The starting design is an antibody Fv against a DUF1311 domain-containing protein from Gammaproteobacteria. It sits on a mostly helical patch of the target and reaches onto a neighbouring loop.

Target sequence: MRFLLVFNLVLMSFCAQAQEREIPEDCEVLEGWVTVWIDQVRQAREQIINLKMEGQAPDSDLESKYEYVKYESERFSKAFETRCNSQGFQAQN

Starting Fv: VH: QVQLVQSGAEVKKPGASVKVSCKAFGYNFDYDLLHWVRQAPGQGLEWVGWIIPEYGITNYAQKFQGRVTMTRDTSISTAYMELSRLRSDDTAVYYCARLKESPSSQDIWGQGTMVTVSS VL: DIQMTQSPSSVSASVGDRVTIACRASESISNYLNWYQQRPGKAPQLLIYAASNLESGVPSRFSGSGSGTDFTLTINSLQPEDFATYYCQQFYSPAGTFGGGTKLEIK

Computed backbone of the complex, before any changes:
Amino acid sequence: MRFLLVFNLVLMSFCAQAQEREIPEDCEVLEGWVTVWIDQVRQAREQIINLKMEGQAPDSDLESKYEYVKYESERFSKAFETRCNSQGFQAQN
Amino acid sequence: QVQLVQSGAEVKKPGASVKVSCKAFGYNFDYDLLHWVRQAPGQGLEWVGWIIPEYGITNYAQKFQGRVTMTRDTSISTAYMELSRLRSDDTAVYYCARLKESPSSQDIWGQGTMVTVSS
Amino acid sequence: DIQMTQSPSSVSASVGDRVTIACRASESISNYLNWYQQRPGKAPQLLIYAASNLESGVPSRFSGSGSGTDFTLTINSLQPEDFATYYCQQFYSPAGTFGGGTKLEIK
Repeated sequence: MRFLLVFNLVLMSFCAQAQEREIPEDCEVLEGWVTVWIDQVRQAREQIINLKMEGQAPDSDLESKYEYVKYESERFSKAFETRCNSQGFQAQN
Repeated sequence: QVQLVQSGAEVKKPGASVKVSCKAFGYNFDYDLLHWVRQAPGQGLEWVGWIIPEYGITNYAQKFQGRVTMTRDTSISTAYMELSRLRSDDTAVYYCARLKESPSSQDIWGQGTMVTVSS
Repeated sequence: DIQMTQSPSSVSASVGDRVTIACRASESISNYLNWYQQRPGKAPQLLIYAASNLESGVPSRFSGSGSGTDFTLTINSLQPEDFATYYCQQFYSPAGTFGGGTKLEIK
């Protein structure tokens, strides 16, 4: 229920920006978090695929988690590419 | 005031599971990383993993992958750590902690929960 | 995977002594290192944030230095309450990796 207002919170960029996760300035620290977010996207996608193979649909919590980790993955990856010349970054979906 | 209050000591047999709780007071539980760290008797601190409570996002140490599950109930500001297929070397004090990882964050540890695994 | 190595694993010292404890990271972690004190039967308590920043309420006899891979915790003029175990902890990577600890014992 906490996100009843707007499910597309990614588009609203969390209008409470004071609560957004700070993006690290150090390129290796940032790369570490990019890896975490990409892995979270992969895990959430895998959960959704497994449910569908069992004839089930993801619930709203799993959908919200997937959208959130996708948003953070894109945000951190963009910052890494912009600040760190993206030589150490790989897009891994 | 900010604090973390954990559930009481547990005694388990090998092969069982244990679920430790950690209730948070006085801070924004939903957005901050909450770490779980354990300490076997006479041993050092060992990081188990963390959870971001808002979306239940977890990151586990490789050693615990497949045996640990971290969850939460944000309506009561409570995190949980469940460890399955317990072995005698899982005997440890288990801490939940908010580690200071930015200038504005505060370092807060729960009191610890002793989990004893014995026949 | 960032590995944190502490040395020595234990040290015997007397009240009034100066003690130095080392922590080495397997790769550069800039200054993203914390120092903790743990007294027997208690949860760890943060002493030093980000290599060298003394936490509020921590006595000035504690100091931290270093960056990159090599870090040092120094305790000047040991007091009876300083006999405890000390841990370094890196927060450079998303994992919360700790060093193995240094036990400081009374001689």

All structures and outcomes here are computed predictions, not measurements, and real binding may differ. Residues are numbered sequentially along each chain, not by an antibody scheme.

In CDR-H2, heavy-chain W50 lies against target W33 and V36, heavy-chain Y55 against target S64 and Y68, and heavy-chain I57 among target W37, Q40, K65, Y68 and V69. In CDR-H1, heavy-chain Y31 meets the target loop at Q19 and R21, while heavy-chain L33 touches target W33. Light-chain Y32, Y92 and P94 cover parts of the target stretch from D26 to V36.

## Heavy-chain I57->V

The first mutant carries heavy-chain I57->V, and predicted binding to the target is enhanced by it. Valine keeps the branched, hydrophobic character of isoleucine with one carbon fewer. It no longer reaches target W37 but stays against Q40, K65, Y68 and V69.

Elsewhere, light-chain E27 moves away from the like charge of target E28, and light-chain Y32 takes over the packing on target D26 from light-chain Y92. The smaller side chain may let the whole Fv settle more comfortably. This mutant becomes the running best.

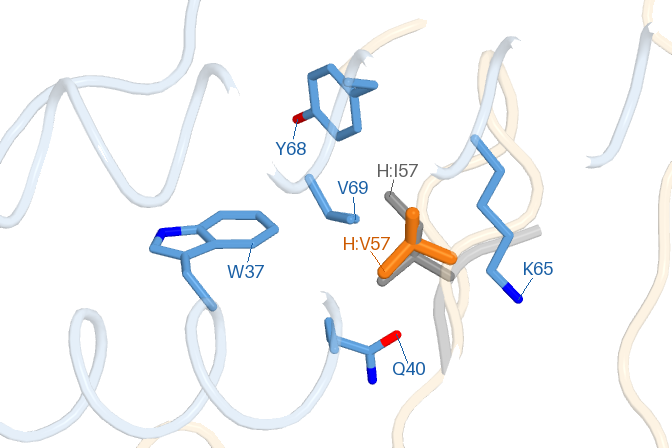
Heavy-chain I57->V, with the old side chain in gray, the new one in orange, and target W37, Q40, K65, Y68 and V69 in blue. In every panel, a dashed line is a polar contact in that particular model; a bond that most other predictions lack is treated as absent in the text.

## Heavy-chain Y55->W

With heavy-chain Y55->W, the Fv is predicted to bind about as strongly as the running best. Tryptophan rests on target Y68 just as tyrosine does, while heavy-chain I52 loses its contact with target R21. Either aromatic ring seems to serve here, and the extra bulk brings no evident benefit. Tyrosine stays.

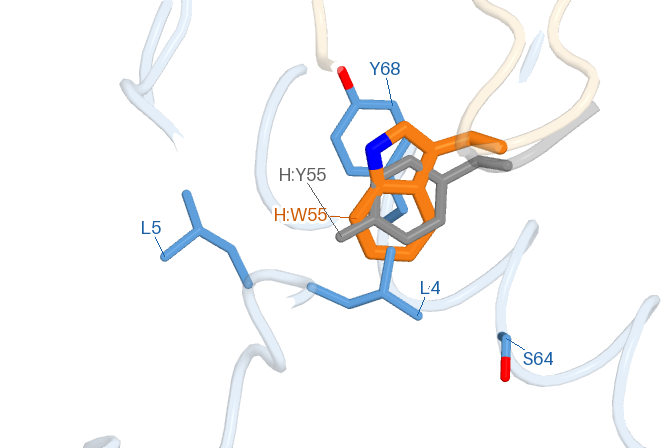
Heavy-chain Y55->W, shown with target L4, L5, S64 and Y68.

## Heavy-chain W50->D

Per the model, heavy-chain W50->D probably lowers affinity for the target a great deal. The tryptophan covers target W33 and V36, both hydrophobic. With aspartate, the Fv cannot be placed reliably, so there are no new contacts to interpret. The likely trouble is that a short, charged side chain cannot replace a broad ring on a greasy surface. The mutation is dropped.

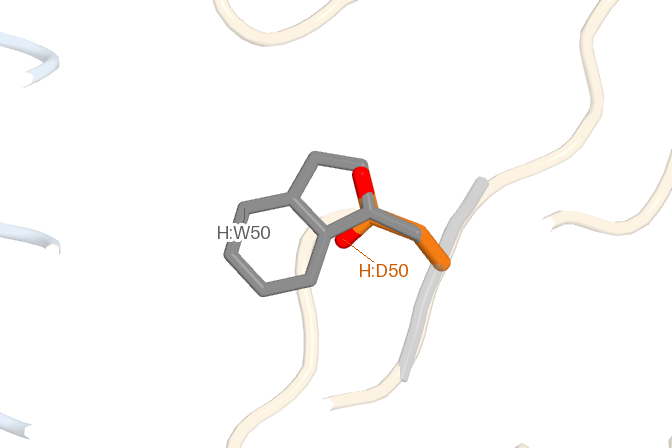
Heavy-chain W50->D, with the old binder laid onto the new pose and no target residue near enough to draw.

## Heavy-chain Y55->A

Heavy-chain Y55->A seems to hurt predicted binding. Alanine still touches target Y68, but a methyl group offers much less surface than a ring, which probably accounts for some of the loss. The backbone hydrogen bond from heavy-chain Y31 to target R21 also disappears. The running best is unchanged.

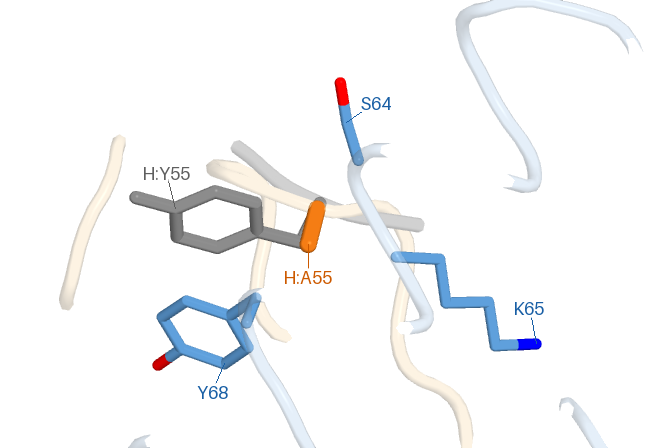
Heavy-chain Y55->A beside target S64, K65 and Y68.

## Heavy-chain V57->Q

After heavy-chain V57->Q, the Fv is expected to show a large loss in affinity relative to the running best. Valine nestles among target Q40, K65, Y68 and V69, whereas the glutamine mutant has no trustworthy docking. Glutamine is longer and ends in a polar amide, which plausibly fits poorly in a spot suited to a compact hydrophobe. Valine is retained.

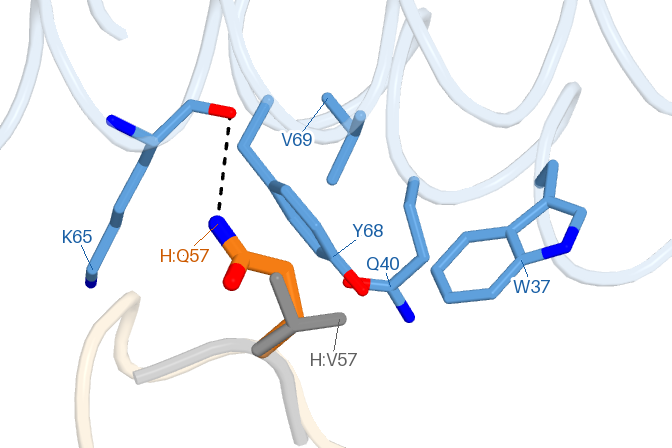
Heavy-chain V57->Q with target W37, Q40, K65, Y68 and V69.

## Heavy-chain V57->W

Here heavy-chain V57->W is examined, and modelled binding is sharply diminished by it. The well-defined packing of valine gives way to an uncertain placement of the Fv. Hydrophobic character alone appears insufficient: if even isoleucine does worse than valine, an indole is probably far too large for the space. This mutant is set aside.

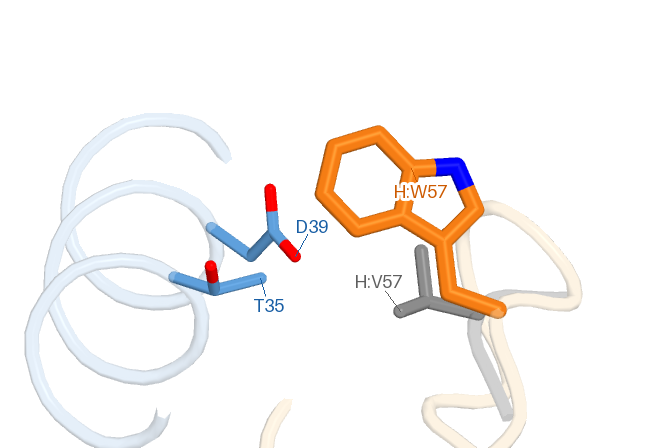
Heavy-chain V57->W, with the old binder overlaid on the new pose and target T35 and D39 drawn.

## Heavy-chain W50->R

The heavy-chain W50->R mutant is predicted to bind more weakly than the running best. The model does not settle on a binding mode, so nothing dependable replaces the tryptophan contacts with target W33 and V36. The penalty is smaller than with aspartate, perhaps because arginine has a long aliphatic stem, but neither charged residue matches the ring. Tryptophan stays.

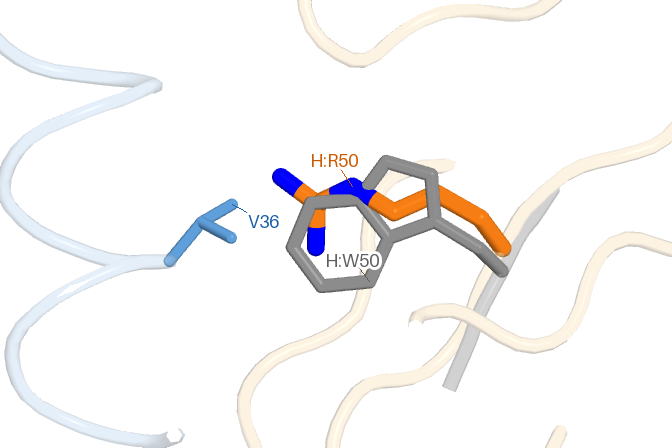
Heavy-chain W50->R near target V36, with the old binder laid onto the new pose.

## Light-chain P94->L

According to the model, light-chain P94->L probably lowers affinity. This CDR-L3 proline fits against target G32, W33 and V36, and leucine keeps only W33. Heavy-chain V57 also loses touch with target V69.

A glycine leaves a shallow spot on a helix, and the compact proline ring may sit there better than a projecting leucine. Proline may also help hold the CDR in shape. It remains in the running best.

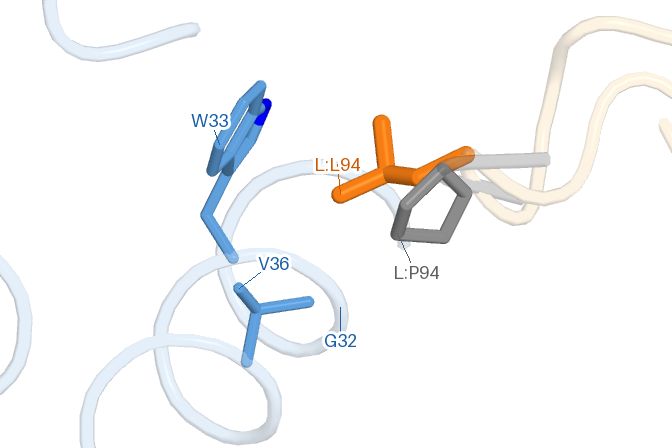
Light-chain P94->L with target G32, W33 and V36.

## Heavy-chain Y55->D

In the prediction, heavy-chain Y55->D seems to hurt binding badly. The ring that lies on target Y68 is gone, and the resulting complex is too uncertain to read. Aspartate fares worse than alanine, which suggests a cost beyond lost surface, perhaps that of pulling a carboxylate out of water beside an aromatic ring. The mutation is not kept.

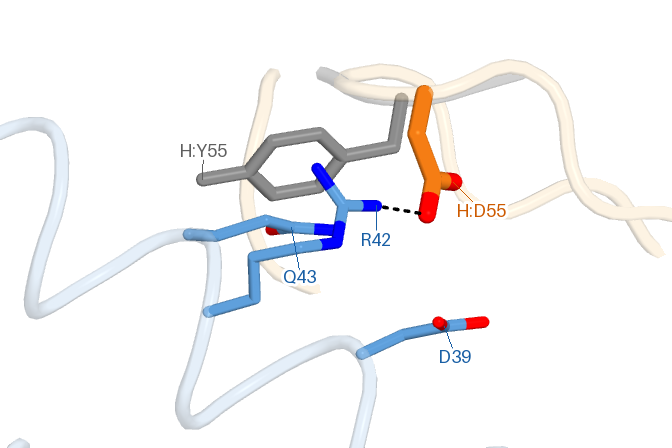
Heavy-chain Y55->D, with the old binder superimposed on the new pose and target D39, R42 and Q43 drawn.

## Heavy-chain T58->N

After heavy-chain T58->N, expected affinity is about level with the running best. This CDR-H2 position hydrogen-bonds to target Q40 through its backbone, and asparagine preserves that bond. A main-chain contact depends little on the side chain, which probably explains the tolerance. Threonine is carried on.

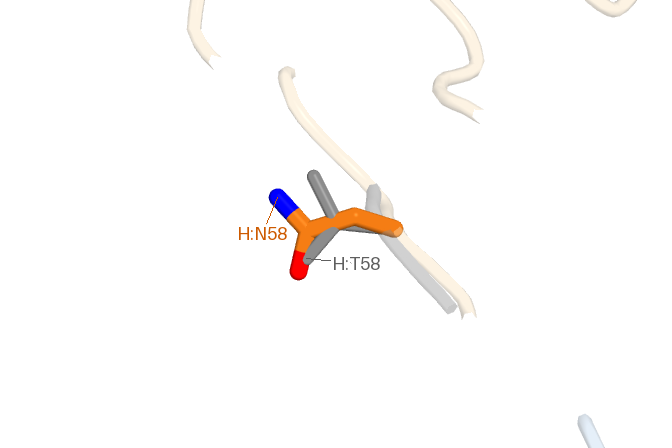
Heavy-chain T58->N, with no target residue close enough to be shown.

## Heavy-chain L33->K

Here the mutation is heavy-chain L33->K, and computed binding is diminished by it. Lysine still lies on target W33, but the surroundings rearrange. Heavy-chain G56 gains a backbone hydrogen bond to target K65, and heavy-chain V57 trades target V69 for W37. Meanwhile heavy-chain I52 loses target W37, and light-chain Y32 loses target D26.

These mixed changes give no single explanation, though a positive charge near target W33 and R21 may be unwelcome. Leucine stays.

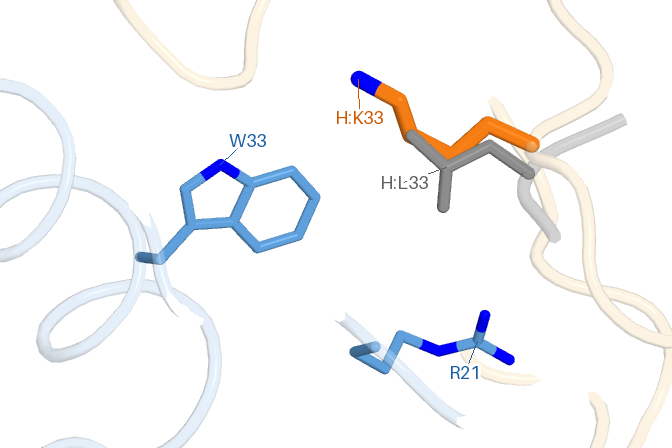
Heavy-chain L33->K with target R21 and W33.

## Heavy-chain L33->G

With heavy-chain L33->G, the Fv is modelled to bind more weakly than the running best. Glycine gives up target W33 and only grazes R21. Target R21 also loses its hydrogen bond with the backbone of heavy-chain Y31 and its packing with heavy-chain I52. Together with the lysine result, this suggests that the position needs uncharged bulk, and leucine is again retained.

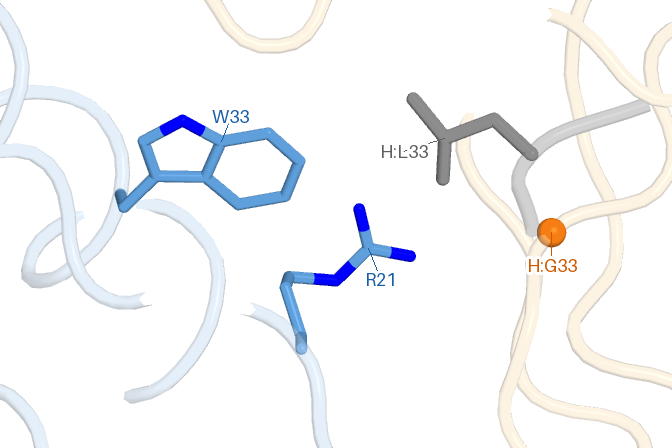
Heavy-chain L33->G, shown alongside target R21 and W33.

## Light-chain Y92->H

Per the model, light-chain Y92->H probably boosts affinity for the target. In this CDR-L3 position, both residues hydrogen-bond to target E28 and lie against E28 and V29, so the contacts do not explain the gain. A smaller ring that can carry some positive charge might suit the acidic neighbourhood of target D26 and E28. The mutation joins heavy-chain V57 in the running best.

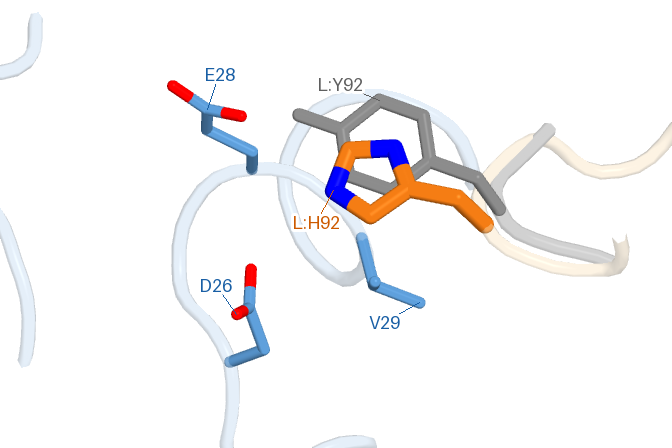
Light-chain Y92->H with target D26, E28 and V29.

## Heavy-chain V57->W with light-chain H92

Made on the updated running best, heavy-chain V57->W seems to hurt predicted binding severely. Valine still sits among target Q40, K65, Y68 and V69 in this background, and tryptophan again leaves the model unsure where the Fv belongs. The light-chain histidine evidently does not relieve the presumed crowding. Valine stays.

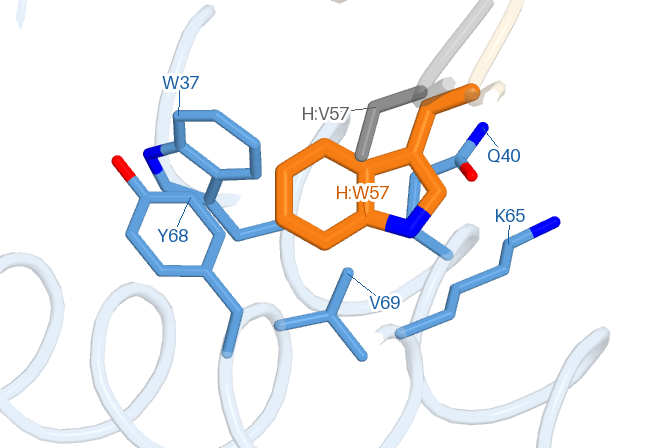
Heavy-chain V57->W with target W37, Q40, K65, Y68 and V69.

## Heavy-chain Y31->L

After heavy-chain Y31->L, the Fv is expected to show a large gain in affinity over the running best. The CDR-H1 tyrosine lies along target Q19, E20 and R21 and hydrogen-bonds to the backbone of E20 and E22. Leucine gives up those bonds but keeps the loop packing and its own backbone bond to target R21. It also reaches target Y68, bridging loop and helix.

In the framework, heavy-chain R72 gains a salt bridge with target D61. Heavy-chain I52 comes off target R21, and light-chain H92 loses its hydrogen bond to target E28. The new packing and salt bridge plausibly outweigh these losses, and the mutation is kept.

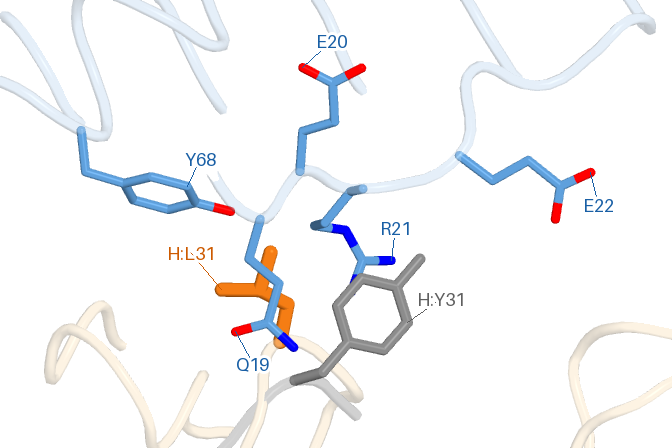
Heavy-chain Y31->L with target Q19, E20, R21, E22 and Y68.

## What the target favors

The best design in the series combines heavy-chain Y31->L and I57->V with light-chain Y92->H. It is predicted to bind far better than the starting Fv, with a confidently modelled interface.

Final Fv: VH: QVQLVQSGAEVKKPGASVKVSCKAFGYNFDLDLLHWVRQAPGQGLEWVGWIIPEYGVTNYAQKFQGRVTMTRDTSISTAYMELSRLRSDDTAVYYCARLKESPSSQDIWGQGTMVTVSS VL: DIQMTQSPSSVSASVGDRVTIACRASESISNYLNWYQQRPGKAPQLLIYAASNLESGVPSRFSGSGSGTDFTLTINSLQPEDFATYYCQQFHSPAGTFGGGTKLEIK

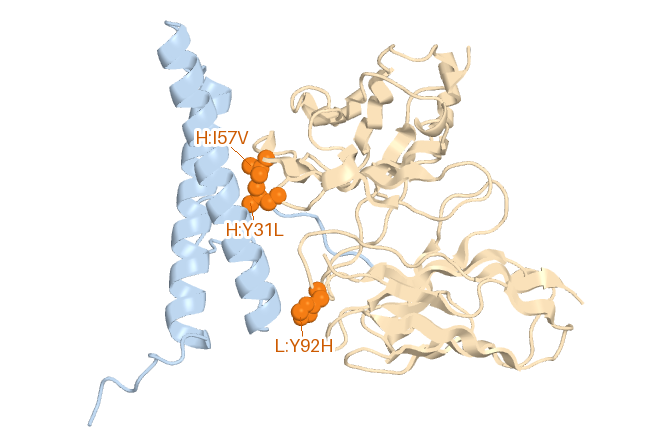
The whole final complex, with the target in pale blue, the binder in pale orange and the side chains that differ from the start as orange spheres.

The predictions favor a heavy chain that presents well-fitted hydrophobic side chains. That means tryptophan at 50 over target W33 and V36, leucine at 33 against target W33 and R21, and tyrosine or tryptophan at 55 on target Y68. Heavy-chain position 57 does best with a small, branched valine, and position 31 with a leucine that touches both the target loop and Y68. Heavy-chain position 58 works through its backbone and accepts threonine or asparagine.

On the light chain, the predictions favor histidine at 92 beside target E28 and V29, and proline at 94 against the helix at target G32. They argue against leucine at light-chain 94, against the charged residues tried at heavy-chain 33, 50 and 55, and against stripping heavy-chain 33 or 55 down to a tiny residue. Long or bulky side chains at heavy-chain 57 are among the costliest choices.